Changing an antibody against a deazaflavin-dependent oxidoreductase

The target is a nitroreductase family deazaflavin-dependent oxidoreductase from Gammaproteobacteria: MRLPESFIRLMNPIIYLVLATPLRFFFVRTLLALRVLGRATGRSITTPLRFEKSGDAVRCFTSVDTFWWRNVKAAKEVQLLIRGQWYRASAQVTSDDPDVLRPALEHMLRIYPQDAAYQNIRMIAGKPHPDDLQAAARRAVLVDFTLLSA

The starting antibody Fv, numbered sequentially along each chain: VH: EVQLVESGGDLVKPGGSLKLSCAASGFTFKSYLMSWVRQTPDKRLEWVATIFEEPRVTYYPDTVKGRFTISRDNAKNTLYLQMSSLKSEDTAMYYCTRVLFFYDSGYLNFDYWGQGTSVTVSS VL: NIMMTQSPSSLAVSAGEKVTMNCKSSQSLRAPYSNKYSLAWYQQKPGQSPKLLIYWASTRYSGVPDRFTGSGSGTDFTLTISSVQTEDLAVYYCHQGTLTLPTTFGGGTKLEIK

Here is the predicted structure of the unmutated complex.
């Protein structure tokens, strides 16, 4: 299988650009594509994110181990592709605030239990393990996007 | 408690067809990627197919592409594998698996496995 | 395809001993924009289906005892059992988990207890 090997090595950023295109993105409606300028390279970074949307508020989680949220924190504006539409957005990044992060994580895991492993959280009888949730809250990064009018 | 129960394994002749089923319970089936993984008689493990929570998104290795079709019925919490043009090399224990998928890297792994259903392709 | 080579193919140790087994990939398993590696370890006890032990090369899955430690980077990975118990008799498989390569398994290391 020649396509996957060449594609993976050279094309990993392109794999999630394909996931973020309108055709592919319509098939995975719980993911958005974030586009932000890379701090180290000056080049655009595109990454898929799980999201919860309420009106113009869009909420995403990551952890301190990823690099893209630092670019978002430094940027005045980012772009989000949500269900086939591009939005400009501002962002507020919350880290190192377990009292805010823990209940927010718990809420997100009720919606997306499949993401528990992304945060290193065991799910026991359908609920996040309390110790893992507490540990994840110290490492989690919450990104709250506000969609801007066009 | 997560449970995955495979069925439909059988003895079939080369060129034949078979449909495997996997009944899932104890988790929100529709939210997870699912896979089939097989174990050949020499105990080697081989990935066979993956389906996303969106059923139109599927992936296969070249060894089965065009012959096997993974599908799911989210209303029935059931995963399927339709196998056609079976070869002796397809003889294996077929496991239904739940996938942990990291969408930003394309990294998957299989956190729950059923007990398997046996497929034998022989004259 | 990425080749996954495990060594040794089998080994036998006494309960309480430290065991190290190796997995080598034919190319780097580094995930994009990350210092993490798309590598997992599975345990298959006699007569049972495989169970996930380790993912991201070093993260223990739920319920896995802390005597199991995954380590390594790049192309070279190690599973260590610090004090082997009798219930650890199994075949251990490494697995590179990049969906589109496709994802592939090593040939396994059989651990026997003397």
């Amino acid at each position: 299988m020649r396509l996957p090997e060449s594609f993976i090595r050279l094309m990993n950023p392109i794999i999630y650009l394909v996931l973020a295109t309108p055709l592919r993105f319509f098939f995975v409606r719980t993911l958005l594509a974030l586009r932000v300028l890379g701090r180290a390279t000056g080049r655009s970074i595109t990454t898929p994110l799980r999201f919860e949307k309420s009106g113009d508020a869009v909420r995403c989680f990551t952890s301190v181990d990823t690099f893209w949220w630092r670019n978002v924190k430094a940027a005045k504006e980012v772009q989000l592709l949500i269900r086939g539409q591009w939005y400009r957005a501002s962002a507020q990044v919350t880290s190192d605030d377990p009292d805010v992060l823990r209940p927010a994580l718990e809420h997100m895991l009720r919606i997306y239990p499949q993401d528990a492993a992304y945060q290193n959280i065991r799910m026991i009888a359908g609920k996040p393990h309390p110790d893992d949730l507490q540990a994840a809250a110290r490492r989690a990064v919450l990104v709250d996007f506000t969609l801007l009018s066009a | 408690e997560v449970q995955l129960v495979e069925s439909g394994g059988d003895l079939v002749k080369p060129g034949g067809s078979l449909k495997l089923s996997c009944a899932a319970s104890g988790f929100t089936f529709k939210s997870y990627l699912m896979s089939w993984v097989r174990q050949t008689p020499d105990k080697r493990l081989e990935w066979v197919a993956t389906i996303f929570e969106e059923p139109r998104v599927t992936y296969y290795p070249d060894t089965v592409k065009g012959r096997f079709t993974i599908s799911r019925d989210n209303a029935k919490n059931t995963l399927y594998l339709q196998m056609s043009s079976l070869k002796s090399e397809d003889t294996a224990m077929y496991y239904c698996t739940r996938v942990l998928f990291f969408y930003d890297s394309g990294y998957l792994n299989f956190d729950y496995w059923g007990q398997g259903t046996s497929v034998t392709v022989s004259s | 395809n990425i080749m996954m080579t495990q060594s040794p193919s089998s080994l036998a140790v006494s309960a309480g001993e430290k065991v190290t087994m190796n997995c080598k990939s034919s190319q780097s398993l580094r995930a994009p924009y990350s210092n993490k590696y798309s590598l997992a370890w599975y345990q298959q006890k006699p007569g049972q289906s495989p169970k996930l032990l380790i993912y991201w090369a070093s993260t223990r899955y739920s319920g896995v005892p802390d005597r199991f430690t995954g380590s390594g980077s790049g192309t070279d990975f190690t599973l260590t059992i610090s004090s082997v118990q009798t219930e650890d008799l199994a075949v251990y498989y490494c697995h590179q988990g990049t969906l589109t390569l496709p994802t592939t398994f090593g040939g396994g290391t059989k651990l026997e207890i003397k």

All structures and effects described here are computed predictions, not measurements.

1. Q: What follows from heavy E to Y at position 53 and E to M at 54, with light T to W at 100 and L to V at 101? A: Predicted affinity falls sharply. Heavy Y53 gives up a salt bridge to target R50, and heavy M54 moves from target F27 to F26 as the antibody shifts. Light W100 gains target P13 and I14, while light V101 loses target I8. No single change can be blamed.

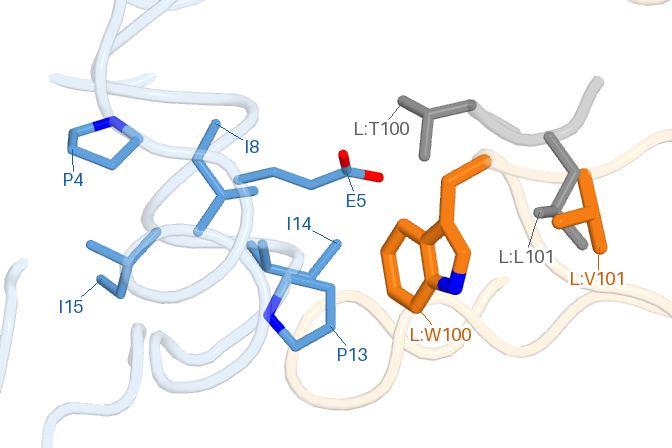
Light T to W at position 100 and L to V at 101 near target I8, P13 and I14, with old side chains gray, new ones orange and the target blue. In every panel, a dashed line is a polar contact in that particular model; the text counts only contacts that most of the models share.

2. Q: What does light N to T at position 35 do? A: This mutant is a better predicted binder and becomes the working design. The asparagine only grazes target F67; threonine rests against it and hydrogen bonds to the backbone of target D65. Its short, branched side chain, offering both hydroxyl and methyl, seems to suit this mixed surface. The antibody also resettles, adding a hydrogen bond from heavy E53 to target T30.

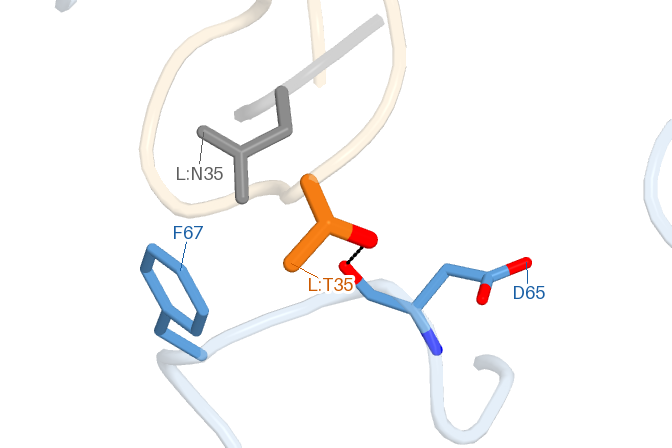
Light N to T at position 35, with target D65 and F67.

3. Q: How does heavy D to I at position 104 fare? A: The calculation strongly disfavors it. In CDR-H3, the aspartate hydrogen bonds to target T62, W68 and Y118, and through its backbone to target T47. Isoleucine's side chain cannot accept hydrogen bonds, which may be why no reliable complex emerges.

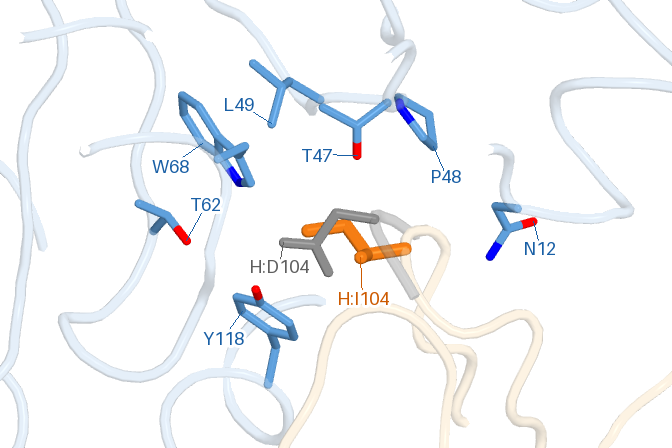
Heavy D to I at position 104, with target T62, W68 and Y118.

4. Q: What about heavy Y to T at position 32 with Y to H at 103? A: Predicted affinity holds about level, and neither change is kept. Heavy T32 loses the tyrosine's contact with target Q114. Heavy H103 still lies against target L31, L49, R50 and Y118, its hydrogen bond moving from the backbone of target F61 to that of P48. Another flat ring appears acceptable here.

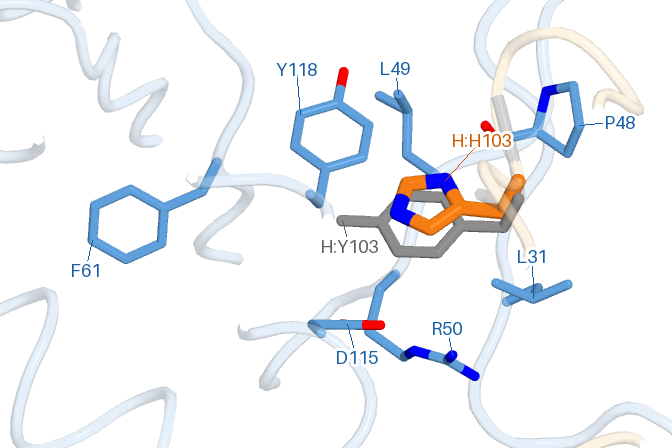
Heavy Y to H at position 103, with target L31, P48, R50 and F61.

5. Q: What happens with heavy E to V at position 53? A: The change is predicted to impair binding. Glutamate forms a salt bridge with target R50 and a hydrogen bond with target T30. Short, uncharged valine makes no lasting contact, suggesting that these polar links matter.

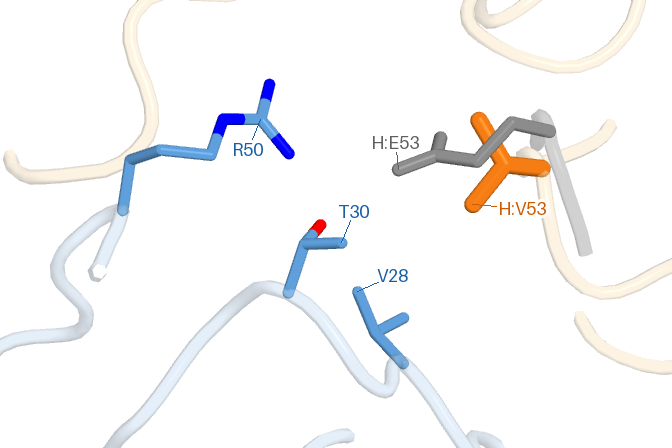
Heavy E to V at position 53, with target T30 and R50.

6. Q: And light L to F at position 101? A: The calculation is essentially indifferent, so leucine stays. Leucine touches target I14, whereas phenylalanine finds no steady partner. That contact apparently contributes little.

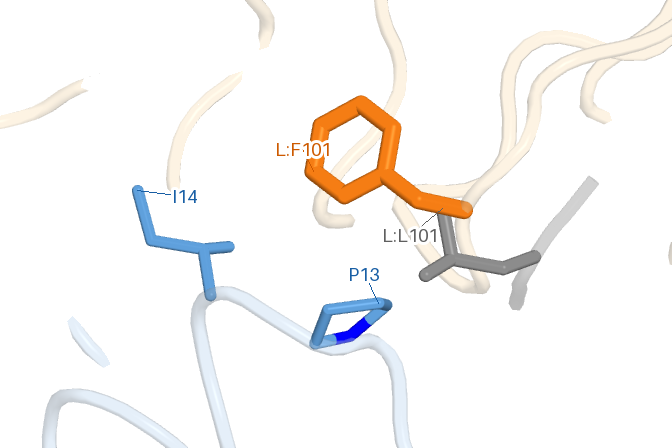
Light L to F at position 101, with target P13 and I14.

7. Q: What comes of heavy F to Y at position 52 with D to N at 104? A: Predicted affinity decreases greatly, and the antibody cannot be placed with confidence. Heavy F52 merely brushes target I15, so suspicion falls on heavy 104, though the changes are not separated. Asparagine keeps aspartate's shape but loses the charge and turns one hydrogen bond acceptor into a donor.

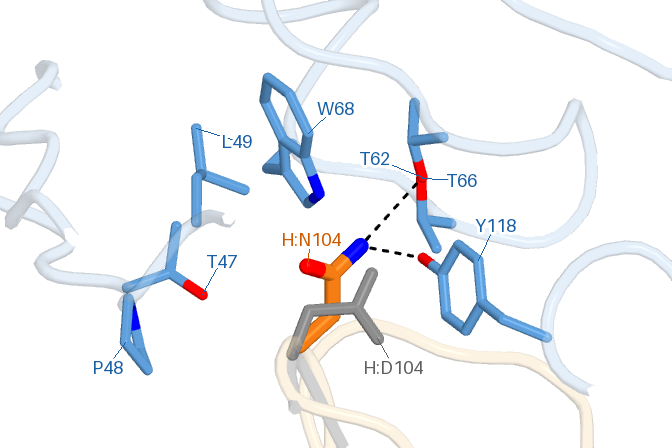
Heavy D to N at position 104, with target T62, W68 and Y118.

8. Q: What is the effect of heavy D to W at position 104? A: The mutant is a far poorer predicted binder, with no dependable binding position. Tryptophan is much bulkier than aspartate and probably cannot reproduce its hydrogen bonds to target T62, W68 and Y118.

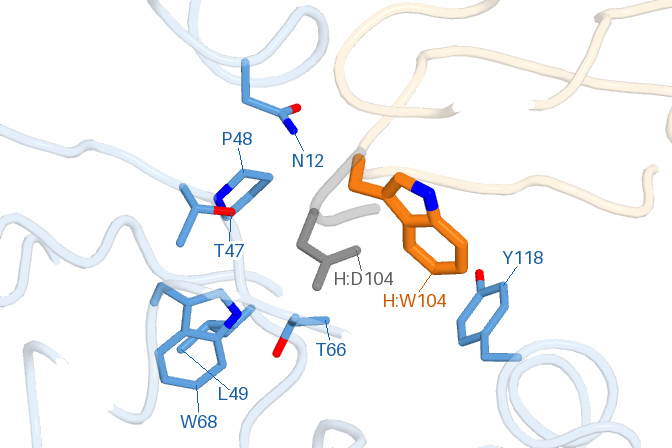
Heavy D to W at position 104, with target L49, W68 and Y118.

9. Q: How does heavy E to W at position 54 turn out? A: Predicted affinity falls steeply. Tryptophan keeps glutamate's contact with target F27 and adds F26, but the antibody shifts. Heavy Y103 gains a hydrogen bond to the backbone of target R50, while heavy E53 loses target T30 and R50, and heavy S31 loses target Q114. The added hydrophobic contact seems to cost more than it brings.

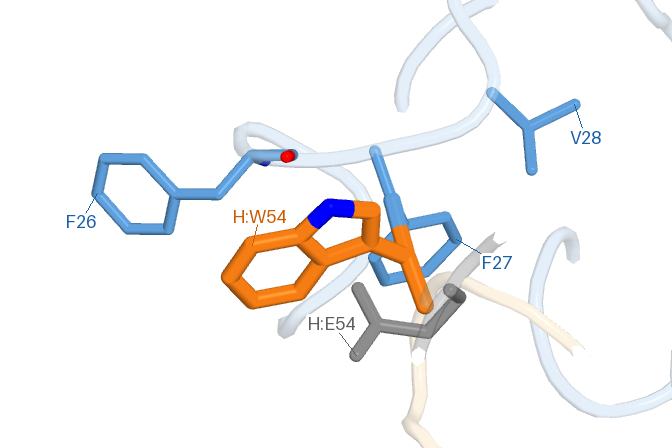
Heavy E to W at position 54, with target F26 and F27 and the old binder laid onto the new pose.

10. Q: What results from heavy Y to F at position 103 and D to S at 104, with light Y to F at 33 and K to N at 36? A: The set is heavily disfavored by the calculation, and the bound arrangement becomes uncertain. It removes two tyrosine hydroxyls, the carboxylate of heavy D104 and the charge pairing light K36 with target D65. Losing the aspartate could be enough, but its share is not isolated.

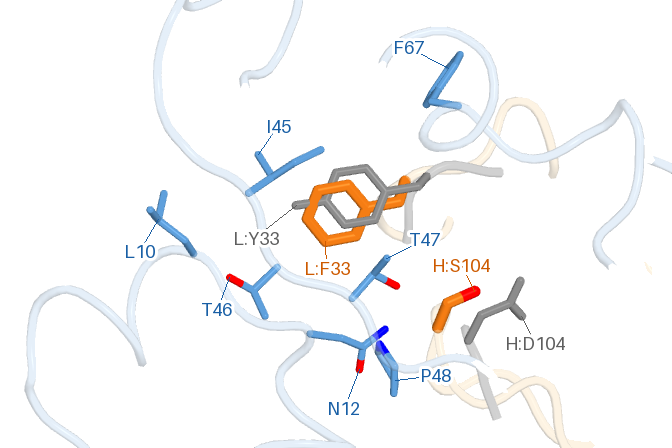
Light Y to F at position 33 and heavy D to S at 104, with target I45, T47 and F67.

11. Q: What does heavy D to G at position 104 do? A: It is predicted to impair binding severely, leaving no trustworthy complex. Glycine has no side chain to reach target T62, W68 or Y118. Since it adds no bulk, crowding alone cannot explain the results here; the carboxylate itself appears necessary.

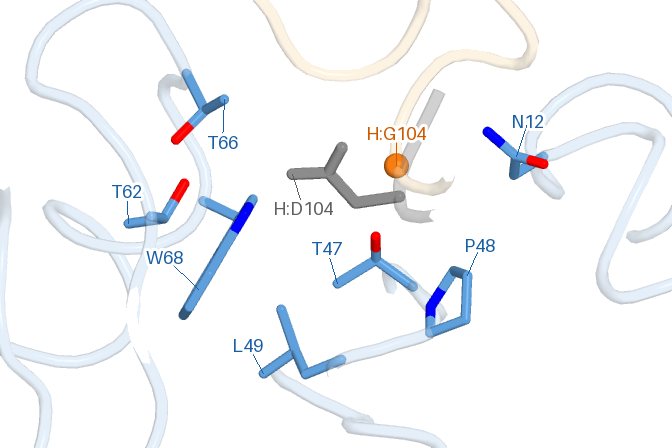
Heavy D to G at position 104, with target T47, T62 and W68.

12. Q: What about heavy E to D at position 53? A: Predicted affinity is little changed, and glutamate is retained. The shorter acid keeps the salt bridge to target R50 but drops the hydrogen bond to target T30, while heavy E54 picks up target V28. Set beside valine, this suggests that charge matters more than length.

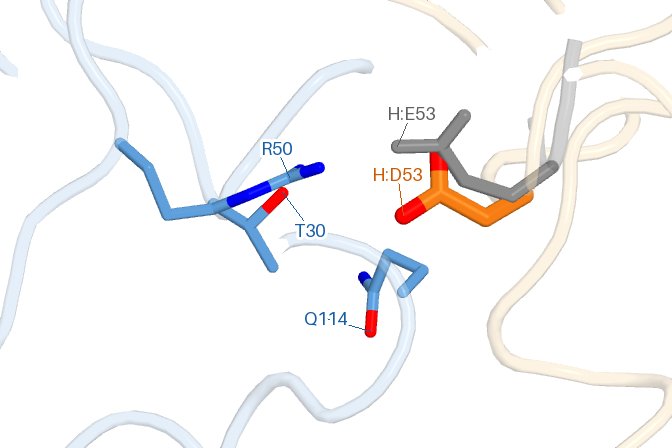
Heavy E to D at position 53, with target T30 and R50.

13. Q: How do heavy F to D at position 102 and light T to I at 35 fare together? A: They give a much poorer predicted binder whose placement is unreliable. Aspartate puts a charge where a ring lay against target A117 and Y118, and isoleucine removes a hydroxyl beside target D65. Either could be responsible.

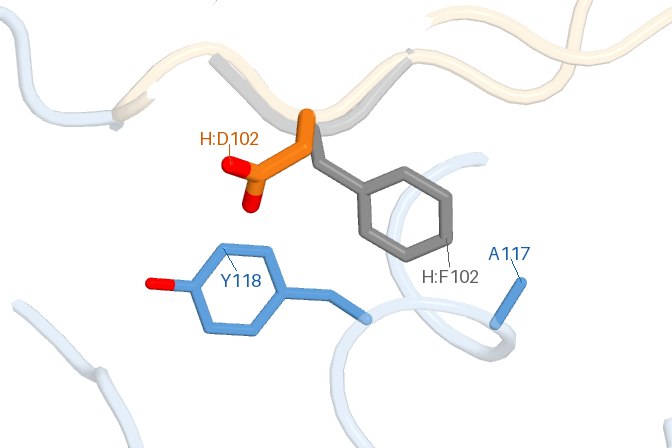
Heavy F to D at position 102, with target A117 and Y118 and the mutant laid onto the earlier design's pose.

14. Q: What follows from heavy Y to F at position 103 with light T to A at 100? A: Predicted affinity rises, and both changes enter the working design. Heavy F103 loses the hydrogen bond to target F61 but keeps the ring's other contacts and adds target D115, so the hydroxyl looks dispensable. Light A100 settles against target P13, which threonine only skims. Heavy F52 and Y59 also gain target V28 and L17, respectively. The credit cannot be divided between the changes.

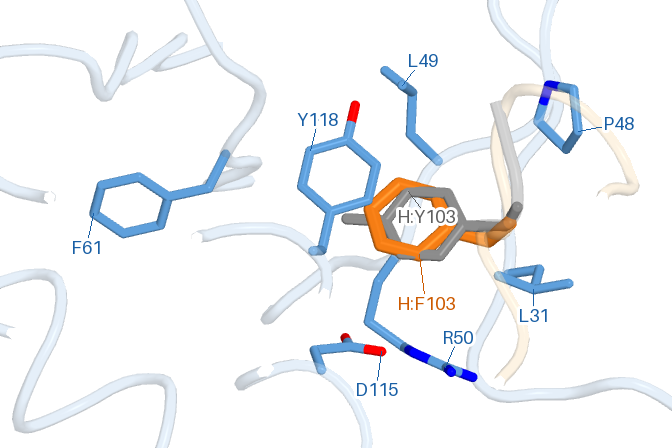
Heavy Y to F at position 103, with target L31, R50, F61 and D115.

15. Q: What happens with heavy F to W at position 101, F to D at 103 and D to S at 104, plus light R to I at 30? A: Predicted affinity decreases drastically, and no convincing complex forms. Heavy F101 and light R30 hardly touch the target. The likelier causes are the loss of the heavy 103 ring from target L31 and L49 and of the neighboring aspartate's hydrogen bonds.

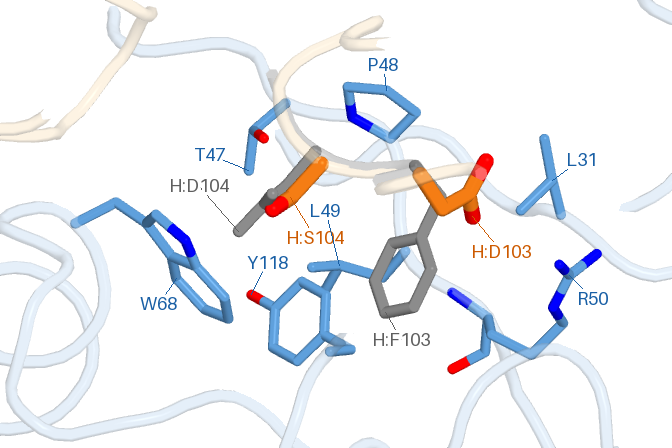
Heavy F to D at position 103 and D to S at 104, with target L31, L49 and W68 and the mutant laid onto the earlier design's pose.

16. Q: What comes of heavy R to S at position 56 and F to I at 101, with light P to Y at 32 and K to R at 36? A: The combination is predicted to improve binding and becomes the working design. Light Y32, where proline had no steady contact, covers target M11, N12 and P13 and hydrogen bonds to the backbone of the first two. Heavy S56 gains a backbone hydrogen bond to target R24, heavy I101 fits more closely against target I14, and light R36 preserves the salt bridge to target D65. Heavy F103 trades target L49, D115 and Y118 for I14 and P48. The broader coverage plausibly helps, though no change is tested alone.

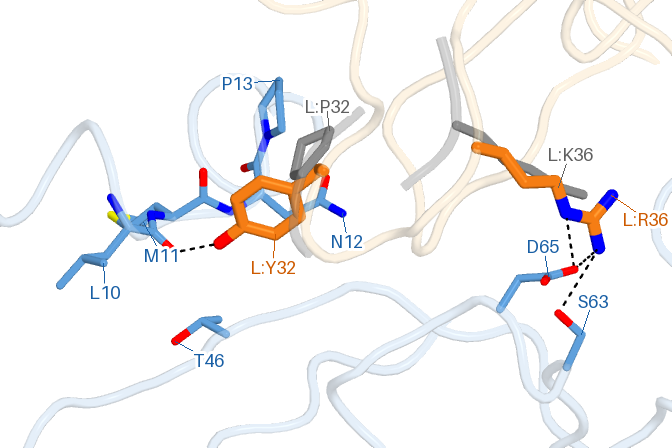
Light P to Y at position 32 and K to R at 36, with target M11, N12, P13 and D65.

17. Q: What do heavy E to M at position 54 and light S to W at 34 do? A: Predicted affinity falls, so both are dropped. Heavy M54 again swaps target F27 for F26. Light W34 exchanges a hydrogen bond to the backbone of target D65 for contact with target D65, T66 and Y118. The antibody shifts, parting heavy D104 from its packing against target W68 and costing light Y33 its packing on target F67 and light T35 a hydrogen bond to target D65. Either larger side chain might drive the movement.

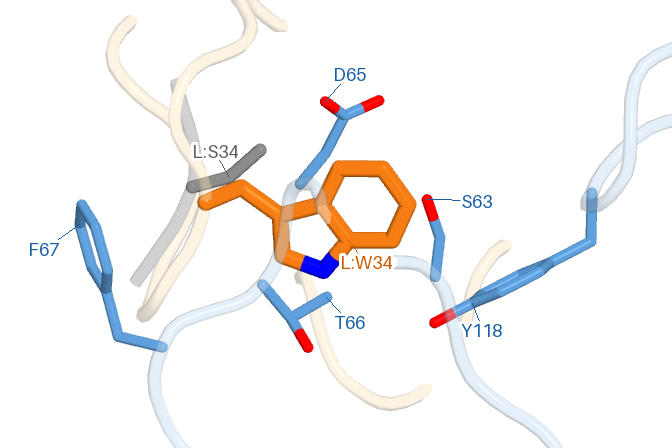
Light S to W at position 34, with target D65, T66 and Y118.

The best design is mutant 16, which also carries the changes of mutants 2 and 14. It is a far better predicted binder than the start, with a confidently modelled interface.

Its sequence: VH: EVQLVESGGDLVKPGGSLKLSCAASGFTFKSYLMSWVRQTPDKRLEWVATIFEEPSVTYYPDTVKGRFTISRDNAKNTLYLQMSSLKSEDTAMYYCTRVLIFFDSGYLNFDYWGQGTSVTVSS VL: NIMMTQSPSSLAVSAGEKVTMNCKSSQSLRAYYSTRYSLAWYQQKPGQSPKLLIYWASTRYSGVPDRFTGSGSGTDFTLTISSVQTEDLAVYYCHQGTLALPTTFGGGTKLEIK

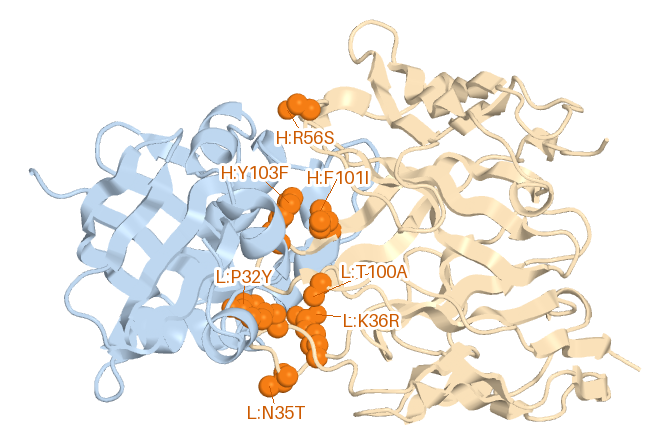
The final complex, with the target pale blue, the binder pale orange and side chains that differ from the start as orange spheres.

Above all, the predictions favor aspartate at heavy 104, hydrogen bonding to target T62, W68 and Y118. Beside it they favor rings: heavy 102 against target A117 and Y118, and heavy 103 against target L31 and R50. Heavy 53 needs an acid, of either length, to pair with target R50.

On the light chain, the calculation favors threonine at 35, against target D65 and F67, and the best design keeps serine at 34 and a positive charge at 36 facing target D65. Light Y32, light A100 and heavy I101 cover target M11 to I14, and heavy S56 reaches target R24, though these are supported only in combination.

The predictions argue against replacing heavy D104, removing the charge at heavy 53, or putting a large hydrophobic residue at heavy 54, where reaching target F26 goes with a shifted antibody and lost contacts elsewhere.